Designing a minibinder for the sulfurtransferase FdhD

The starting design is a 92-residue helical minibinder set against FdhD, a formate dehydrogenase accessory sulfurtransferase from Archaeoglobales.

Target: MFRRVHCYTEEFKEVDDFVANEILVKIFGNGELLASLYCSPSSLRELGAGYVVCEGYGREVSKVEVSGKNIFVSYIPRFTSKMPDFRVEIGDVFELMSKLSTSEVWKITGGTHSAAIKSGDDVYIYEDVSRSCAVDKVVGRTILDKRFGEILAVTCRLSEVIVHKAVNAKIPIIVSKSTVTSAGMDLAQENGVTLIGLARAGHAKIYTHPWRIKLK

Starting design: MARDRDGLTPEERELFRLAERFERAFYAGRTDEAFQRLMREARSAAAELSANLVNEDDDEDEQERHEARKRGPAGLELWRVRRVVRRIRAAA

Co-folded model of the target and the binder:
Amino acid sequence: MFRRVHCYTEEFKEVDDFVANEILVKIFGNGELLASLYCSPSSLRELGAGYVVCEGYGREVSKVEVSGKNIFVSYIPRFTSKMPDFRVEIGDVFELMSKLSTSEVWKITGGTHSAAIKSGDDVYIYEDVSRSCAVDKVVGRTILDKRFGEILAVTCRLSEVIVHKAVNAKIPIIVSKSTVTSAGMDLAQENGVTLIGLARAGHAKIYTHPWRIKLK
Amino acid sequence: MARDRDGLTPEERELFRLAERFERAFYAGRTDEAFQRLMREARSAAAELSANLVNEDDDEDEQERHEARKRGPAGLELWRVRRVVRRIRAAA
């Protein structure tokens, strides 16, 4: 997941550091090349399943095969799920956010993003050099386990790209420690998604659909 | 990897041709099976060439992407294909 490298300070003192590993993968859906993208070199089955769902190609993933850096996904090209009328306590949101701070590669390199999903009593956590791939991987795990995500927590900015993935995955609540963008907020509002930003140290801002959050 | 008079490889030239056909068919309002095949061909051609470019993540023009999405899934795919074309032209 990372490697030691030799480098220099600004005073040209020799030091060692650690950098996150990255690979180029190709994702095929039903025999067609869908994407070539850079990601962390793990959890490629989850990446393939999650990419197909998060990009809106379908939700019913029947098979994922990995051969080297090539990911082959078989899926049904349609959606049938509705956005659930799900509600949570604000404490559940903060609890999920606290689990993102345990990311191993980020602690060593600072070069990754993390994403977590709460699904009932289960919590799934993935990290990746690509913020989009971290989301794809954690969503993909829930798809492979045939579970629905209730809360998606991320370390990255809640951009239109990230919110769109949650909308396609039918995850009704998205939270980040980081900021939101106007396009991300508009998309969340239009699609019935509760968007929560700047969630740190017991504070948060709920930008859309606050009715999903029960105050305690 | 022989480049032509315009500085394009055969693969880049094919992508540009597919992108133009896809765009014209999209704005003509087509949704038939032939259009769907054209869209898939353009997407695959763009995906093959995007490996030589920076990842799409947060380097995207969010407002342009948002407007393209409003035109449906095909609109988003067209935006993605055109983004690869623009980056190839900028590198030439």

The binder's helix 2 lies along a target strand spanning E32 to Y38, and the following loop reaches target S130 to S132. Helix 3 faces target E160, H164 and their neighbours, while helix 4 meets target E55 and Y57. All structures here are computed, and each effect comes from comparing predicted interfaces, with nothing measured. Every step mutates the baseline, the best design so far.

Step 1. Is D57→E + E62→D + R65→P predicted to strengthen or weaken binding? Result: predicted to weaken it greatly. The variant finds no reliable placement. In the baseline, loop residue D57 hydrogen-bonds to target S130 and S132, while on helix 3, E62 bonds to target T181 and R65 pairs with target E160. Changing the acids' lengths may misplace them, and proline tends to disrupt helices.

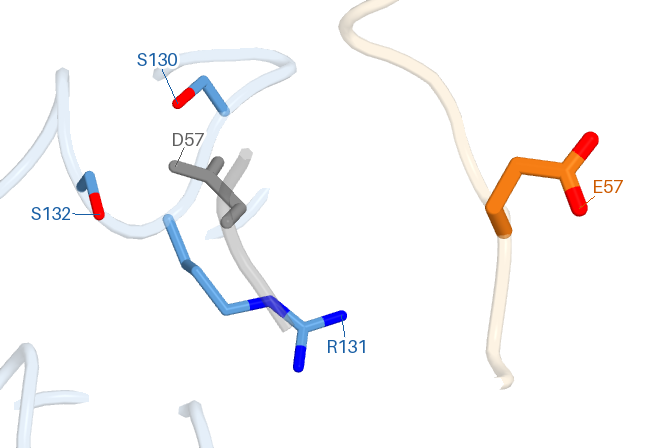
D57→E laid onto the baseline's pose near target S130, R131 and S132, with the old side chain gray, the new one orange and the target blue. In every panel, a dashed line is a polar contact in that particular model; a bond that most other predictions lack is treated as absent in the text.

Step 2. Is predicted binding preserved with Q63→R + R69→Y? Result: preserved and improved. On helix 3, Q63 has no lasting contact, but R63 hydrogen-bonds to target S182. Y69 gives up a salt bridge to target E160, yet rests against target H164 and L187 and bonds to N191. A ring with a polar tip plausibly suits this partly hydrophobic patch. Although binder D57 loses its serine bonds, both mutations enter the baseline.

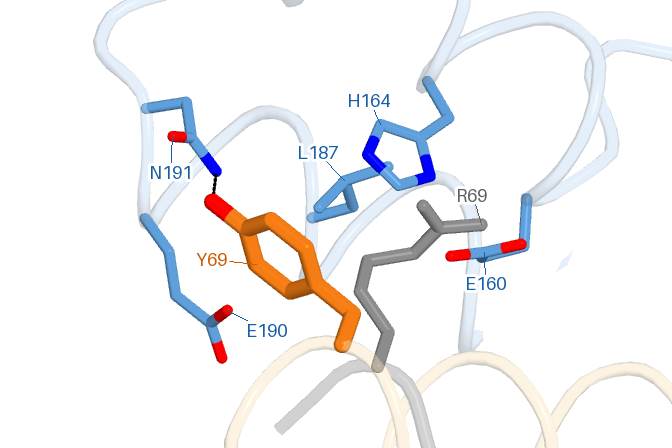
R69→Y beside target E160, H164, L187, E190 and N191.

Step 3. True or false: R43→V + E48→Y + R65→Y is predicted to outperform the baseline. Result: false, it falls far short. No dependable binding arrangement emerges. Binder R43 and E48, on helix 2, normally pair with target E32 and K26, and R65 with target E160. Removing these charges together probably costs too much.

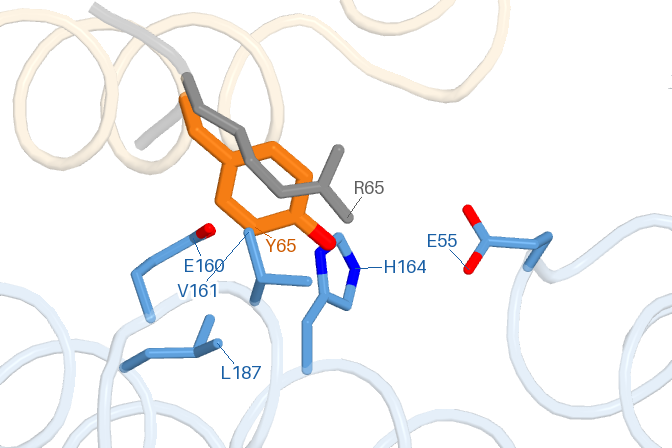
R65→Y laid onto the baseline's pose near target E55, E160, V161, H164 and L187.

Step 4. Is predicted binding worse or better with E56→P + H66→Y? Result: better. In the loop, P56 trades a salt bridge with target R131 for a backbone hydrogen bond to target S132, and binder D57 regains its bond to target S130. On helix 3, Y66 keeps histidine's contacts and adds packing against target D186 and E190. A stiffer loop and a larger ring may each help, and both carry forward.

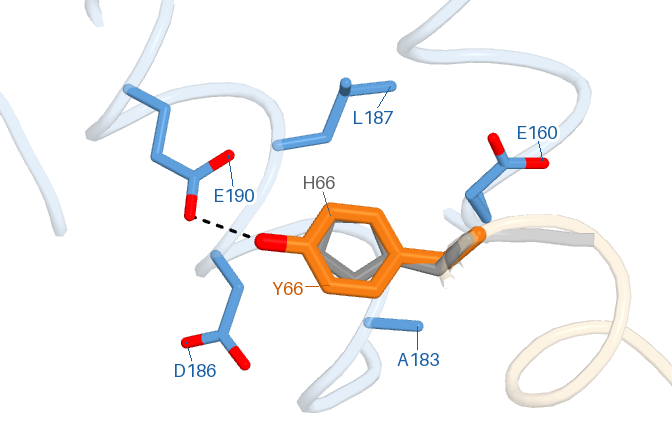
H66→Y beside target E160, A183, D186, L187 and E190.

Step 5. Should R5→E + L53→Y + R71→Q strengthen or weaken modelled binding? Result: predicted to strengthen it. These positions, in an early loop, helix 2 and helix 3, make no lasting target contact before or after, and binder A51 and N52 even lose contacts. The interface does not explain the gain, but all three mutations join the baseline.

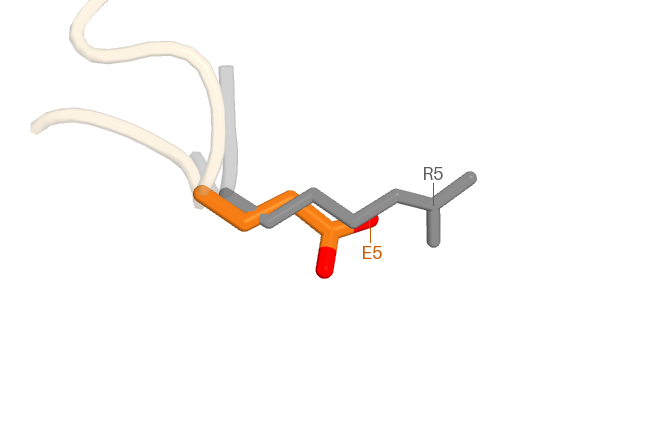
R5→E, with no target residue close enough to draw.

Step 6. Does predicted binding hold up with E48→I + R80→H? Result: no, it is sharply reduced. I48 loses the salt bridge to target K26 and only grazes L33. On helix 4, the shorter, mostly neutral H80 loses the bridge to target E55. These broken charge pairs are the likely cost, and the baseline stays.

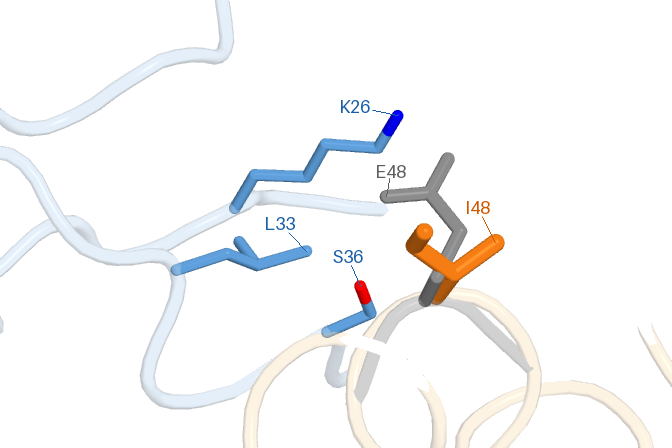
E48→I beside target K26, L33 and S36.

Step 7. True or false: P10→A + A90→R would beat the baseline in predicted binding. Result: false, the two roughly tie. Neither site, on helices 1 and 4, engages the target before or after, which probably explains the indifference. Neither mutation is kept.

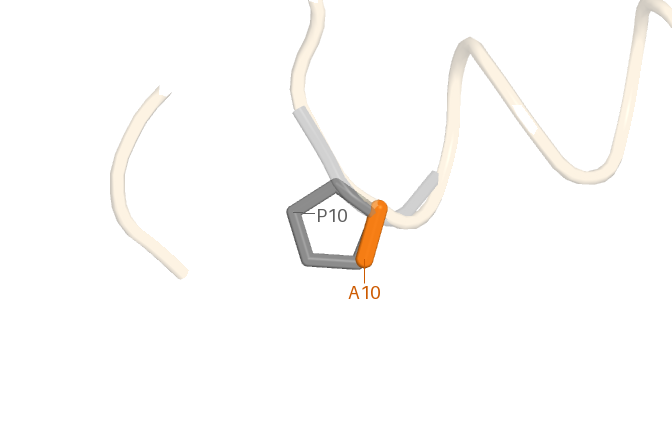
P10→A, with no target residue within drawing range.

Step 8. Is modelled binding worse or better with E62→Y + R65→N? Result: much worse. The variant has no convincing position on the target. Baseline E62 nestles among target S159, E160, T181 and A183, a space that may not accept a ring. Asparagine is short and neutral, so it cannot reproduce R65's salt bridges, which now include target E55 as well as E160.

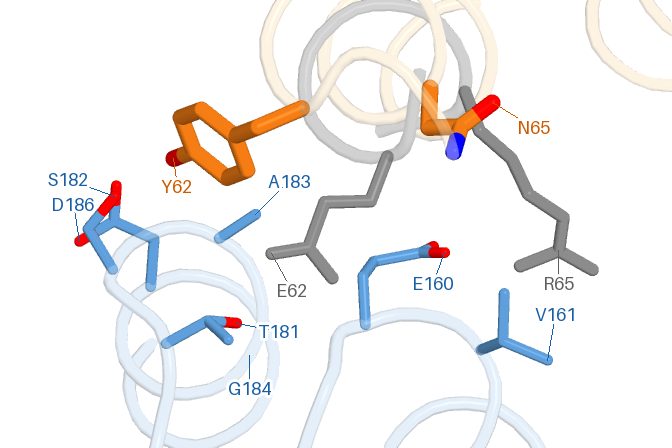
E62→Y + R65→N laid onto the baseline's pose near target E160, V161, T181 to G184 and D186.

Step 9. Is D59→K + R65→Q + R80→K expected to strengthen or weaken binding? Result: expected to weaken it greatly. In the baseline, loop residue D59 pairs with target R131 and R157, whereas K59 puts positive charge beside R157. Q65 hydrogen-bonds to target E160 but forms no salt bridges. K80 still pairs with target E55, so suspicion falls mainly on the other two mutations.

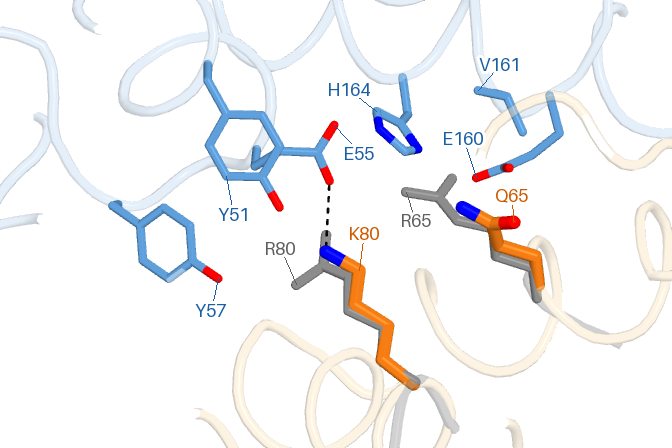
R65→Q + R80→K beside target Y51, E55, Y57, E160, V161 and H164.

Step 10. Is predicted binding preserved with P10→A + E41→R? Result: yes, essentially preserved. Neither position has a persistent target contact in either form. Position 41 sits on helix 2, yet reversing its charge seems to matter little. The baseline is unchanged.

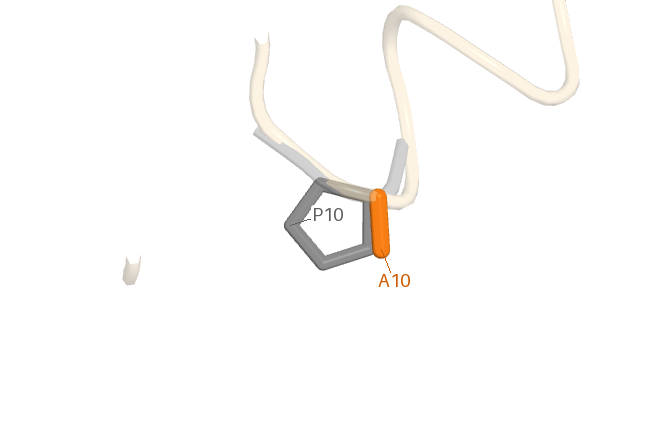
P10→A, shown without target residues because none is near enough.

Step 11. True or false: R43→V + D57→H is predicted to bind better than the baseline. Result: false, it does far worse. V43 loses the salt bridge to target E32 and merely brushes L33 and L34. H57 still bonds to target S130 and R131 but loses S132. Valine seems too short, and histidine seems a poor substitute for a compact carboxylate that accepts several hydrogen bonds.

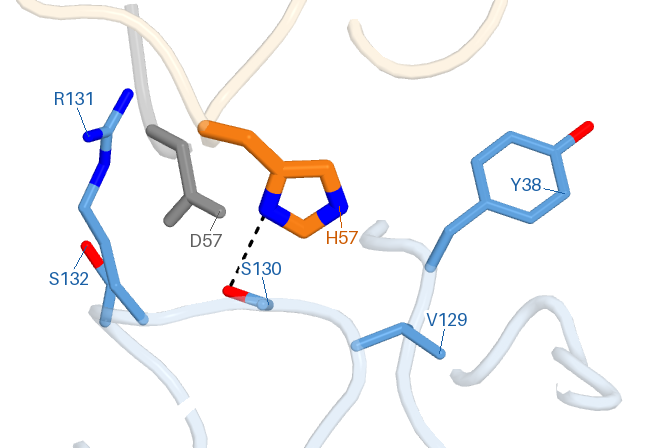
D57→H beside target Y38 and V129 to S132.

Step 12. Is computed binding worse or better with E62→D + R63→E? Result: worse. D62, one carbon shorter, loses all of glutamate's steady contacts. E63 keeps the bond to target S182 but loses arginine's packing on A183 and salt bridge to D186. Both reach and charge may matter here, and the baseline stands.

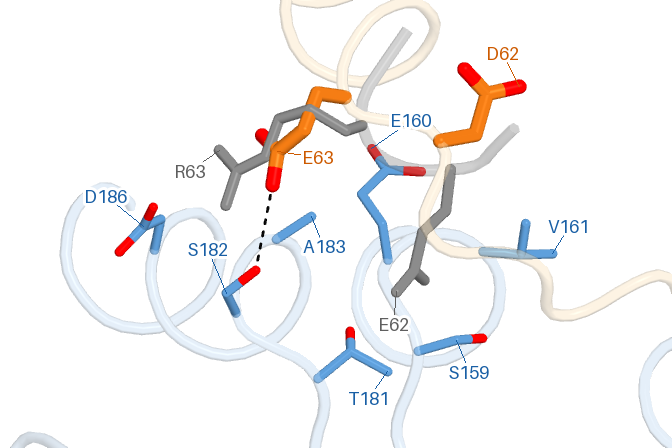
E62→D + R63→E beside target S159 to V161, T181 to A183 and D186.

Step 13. Is R43→Q + A47→L + R65→E predicted to strengthen or weaken binding? Result: predicted to weaken it severely. No trustworthy complex forms. Baseline A47 sits tight against target L33 to S36, where leucine may not fit. Q43 has no charge to offer target E32, and E65 would face the like charges of target E55 and E160.

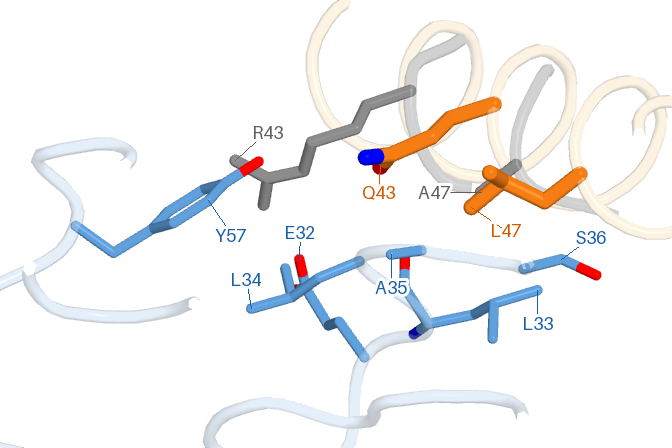
A47→L + R43→Q beside target E32 to S36 and Y57.

Step 14. Does modelled binding survive S50→H + A51→T + E62→H? Result: no, it drops steeply. On helix 2, H50 loses serine's hydrogen bond to the target S36 backbone, and T51 loses alanine's packing on target S36 and Y38. Larger side chains may push the helix off the strand. H62 touches target S159 and V161 but lacks glutamate's bonds to T181 and the E160 backbone.

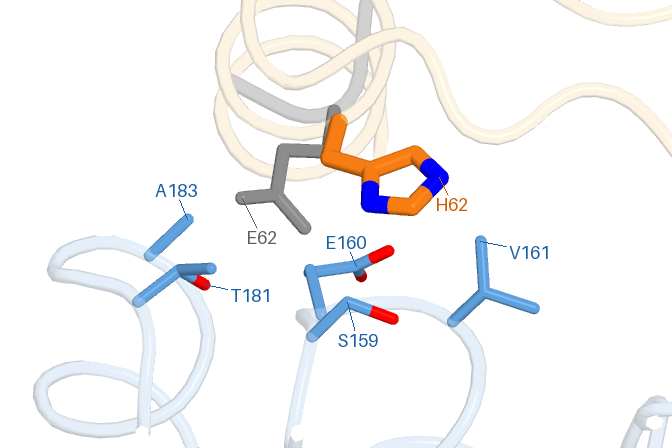
E62→H beside target S159, E160, V161, T181 and A183.

Step 15. True or false: R43→Y + R63→H would outperform the baseline in predicted binding. Result: false, it underperforms by a wide margin. Its placement is uncertain. The baseline arginines pair with target E32 and D186, and neither ring is likely to supply their reach and positive charge.

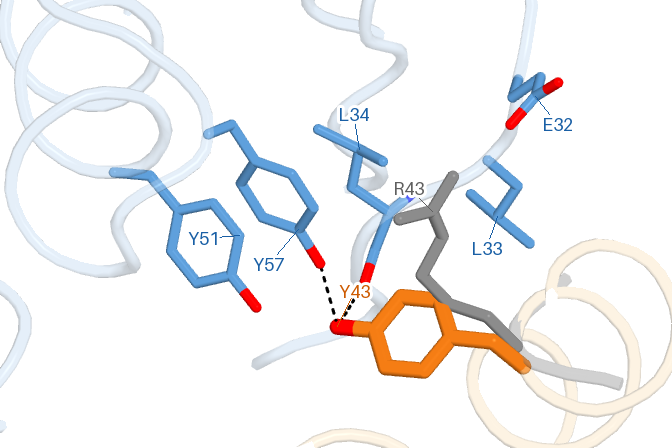
R43→Y beside target E32, L33, L34, Y51 and Y57.

The best design is the baseline from step 5, carrying R5→E + L53→Y + E56→P + Q63→R + H66→Y + R69→Y + R71→Q. Its interface is confidently modelled, and it is predicted to bind far better than the start.

Final design: MARDEDGLTPEERELFRLAERFERAFYAGRTDEAFQRLMREARSAAAELSANYVNPDDDEDERERYEAYKQGPAGLELWRVRRVVRRIRAAA

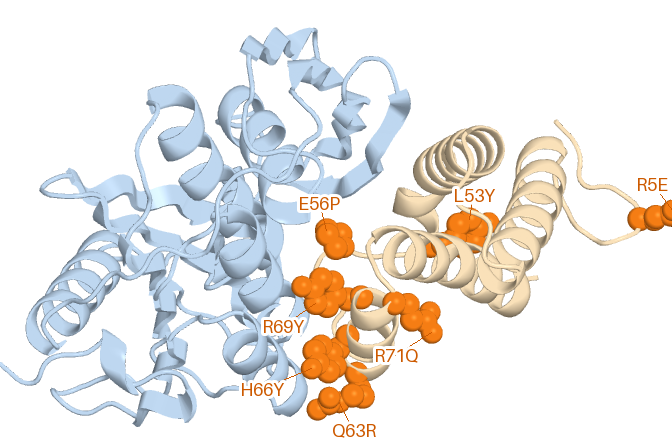
The final complex, with the target pale blue, the binder pale orange and the side chains that differ from the start as orange spheres.

What does this target want? Since mutations come in groups, each position's role is an inference. The predictions favor binder arginines at 43, 63 and 65, facing target E32, D186 and the E55/E160 pair, with another positive charge at 80. They favor glutamate at binder 48 for target K26, aspartates at 57 and 59 for the target's S130 to S132 stretch and R157, and glutamate's full reach at 62 for target T181. Small residues suit binder 47, 50 and 51 along the target strand, proline suits loop position 56, and tyrosines at 66 and 69 cover target L187. The predictions disfavor neutralizing or reversing those paired charges, shortening E62, and adding bulk where helix 2 meets the strand.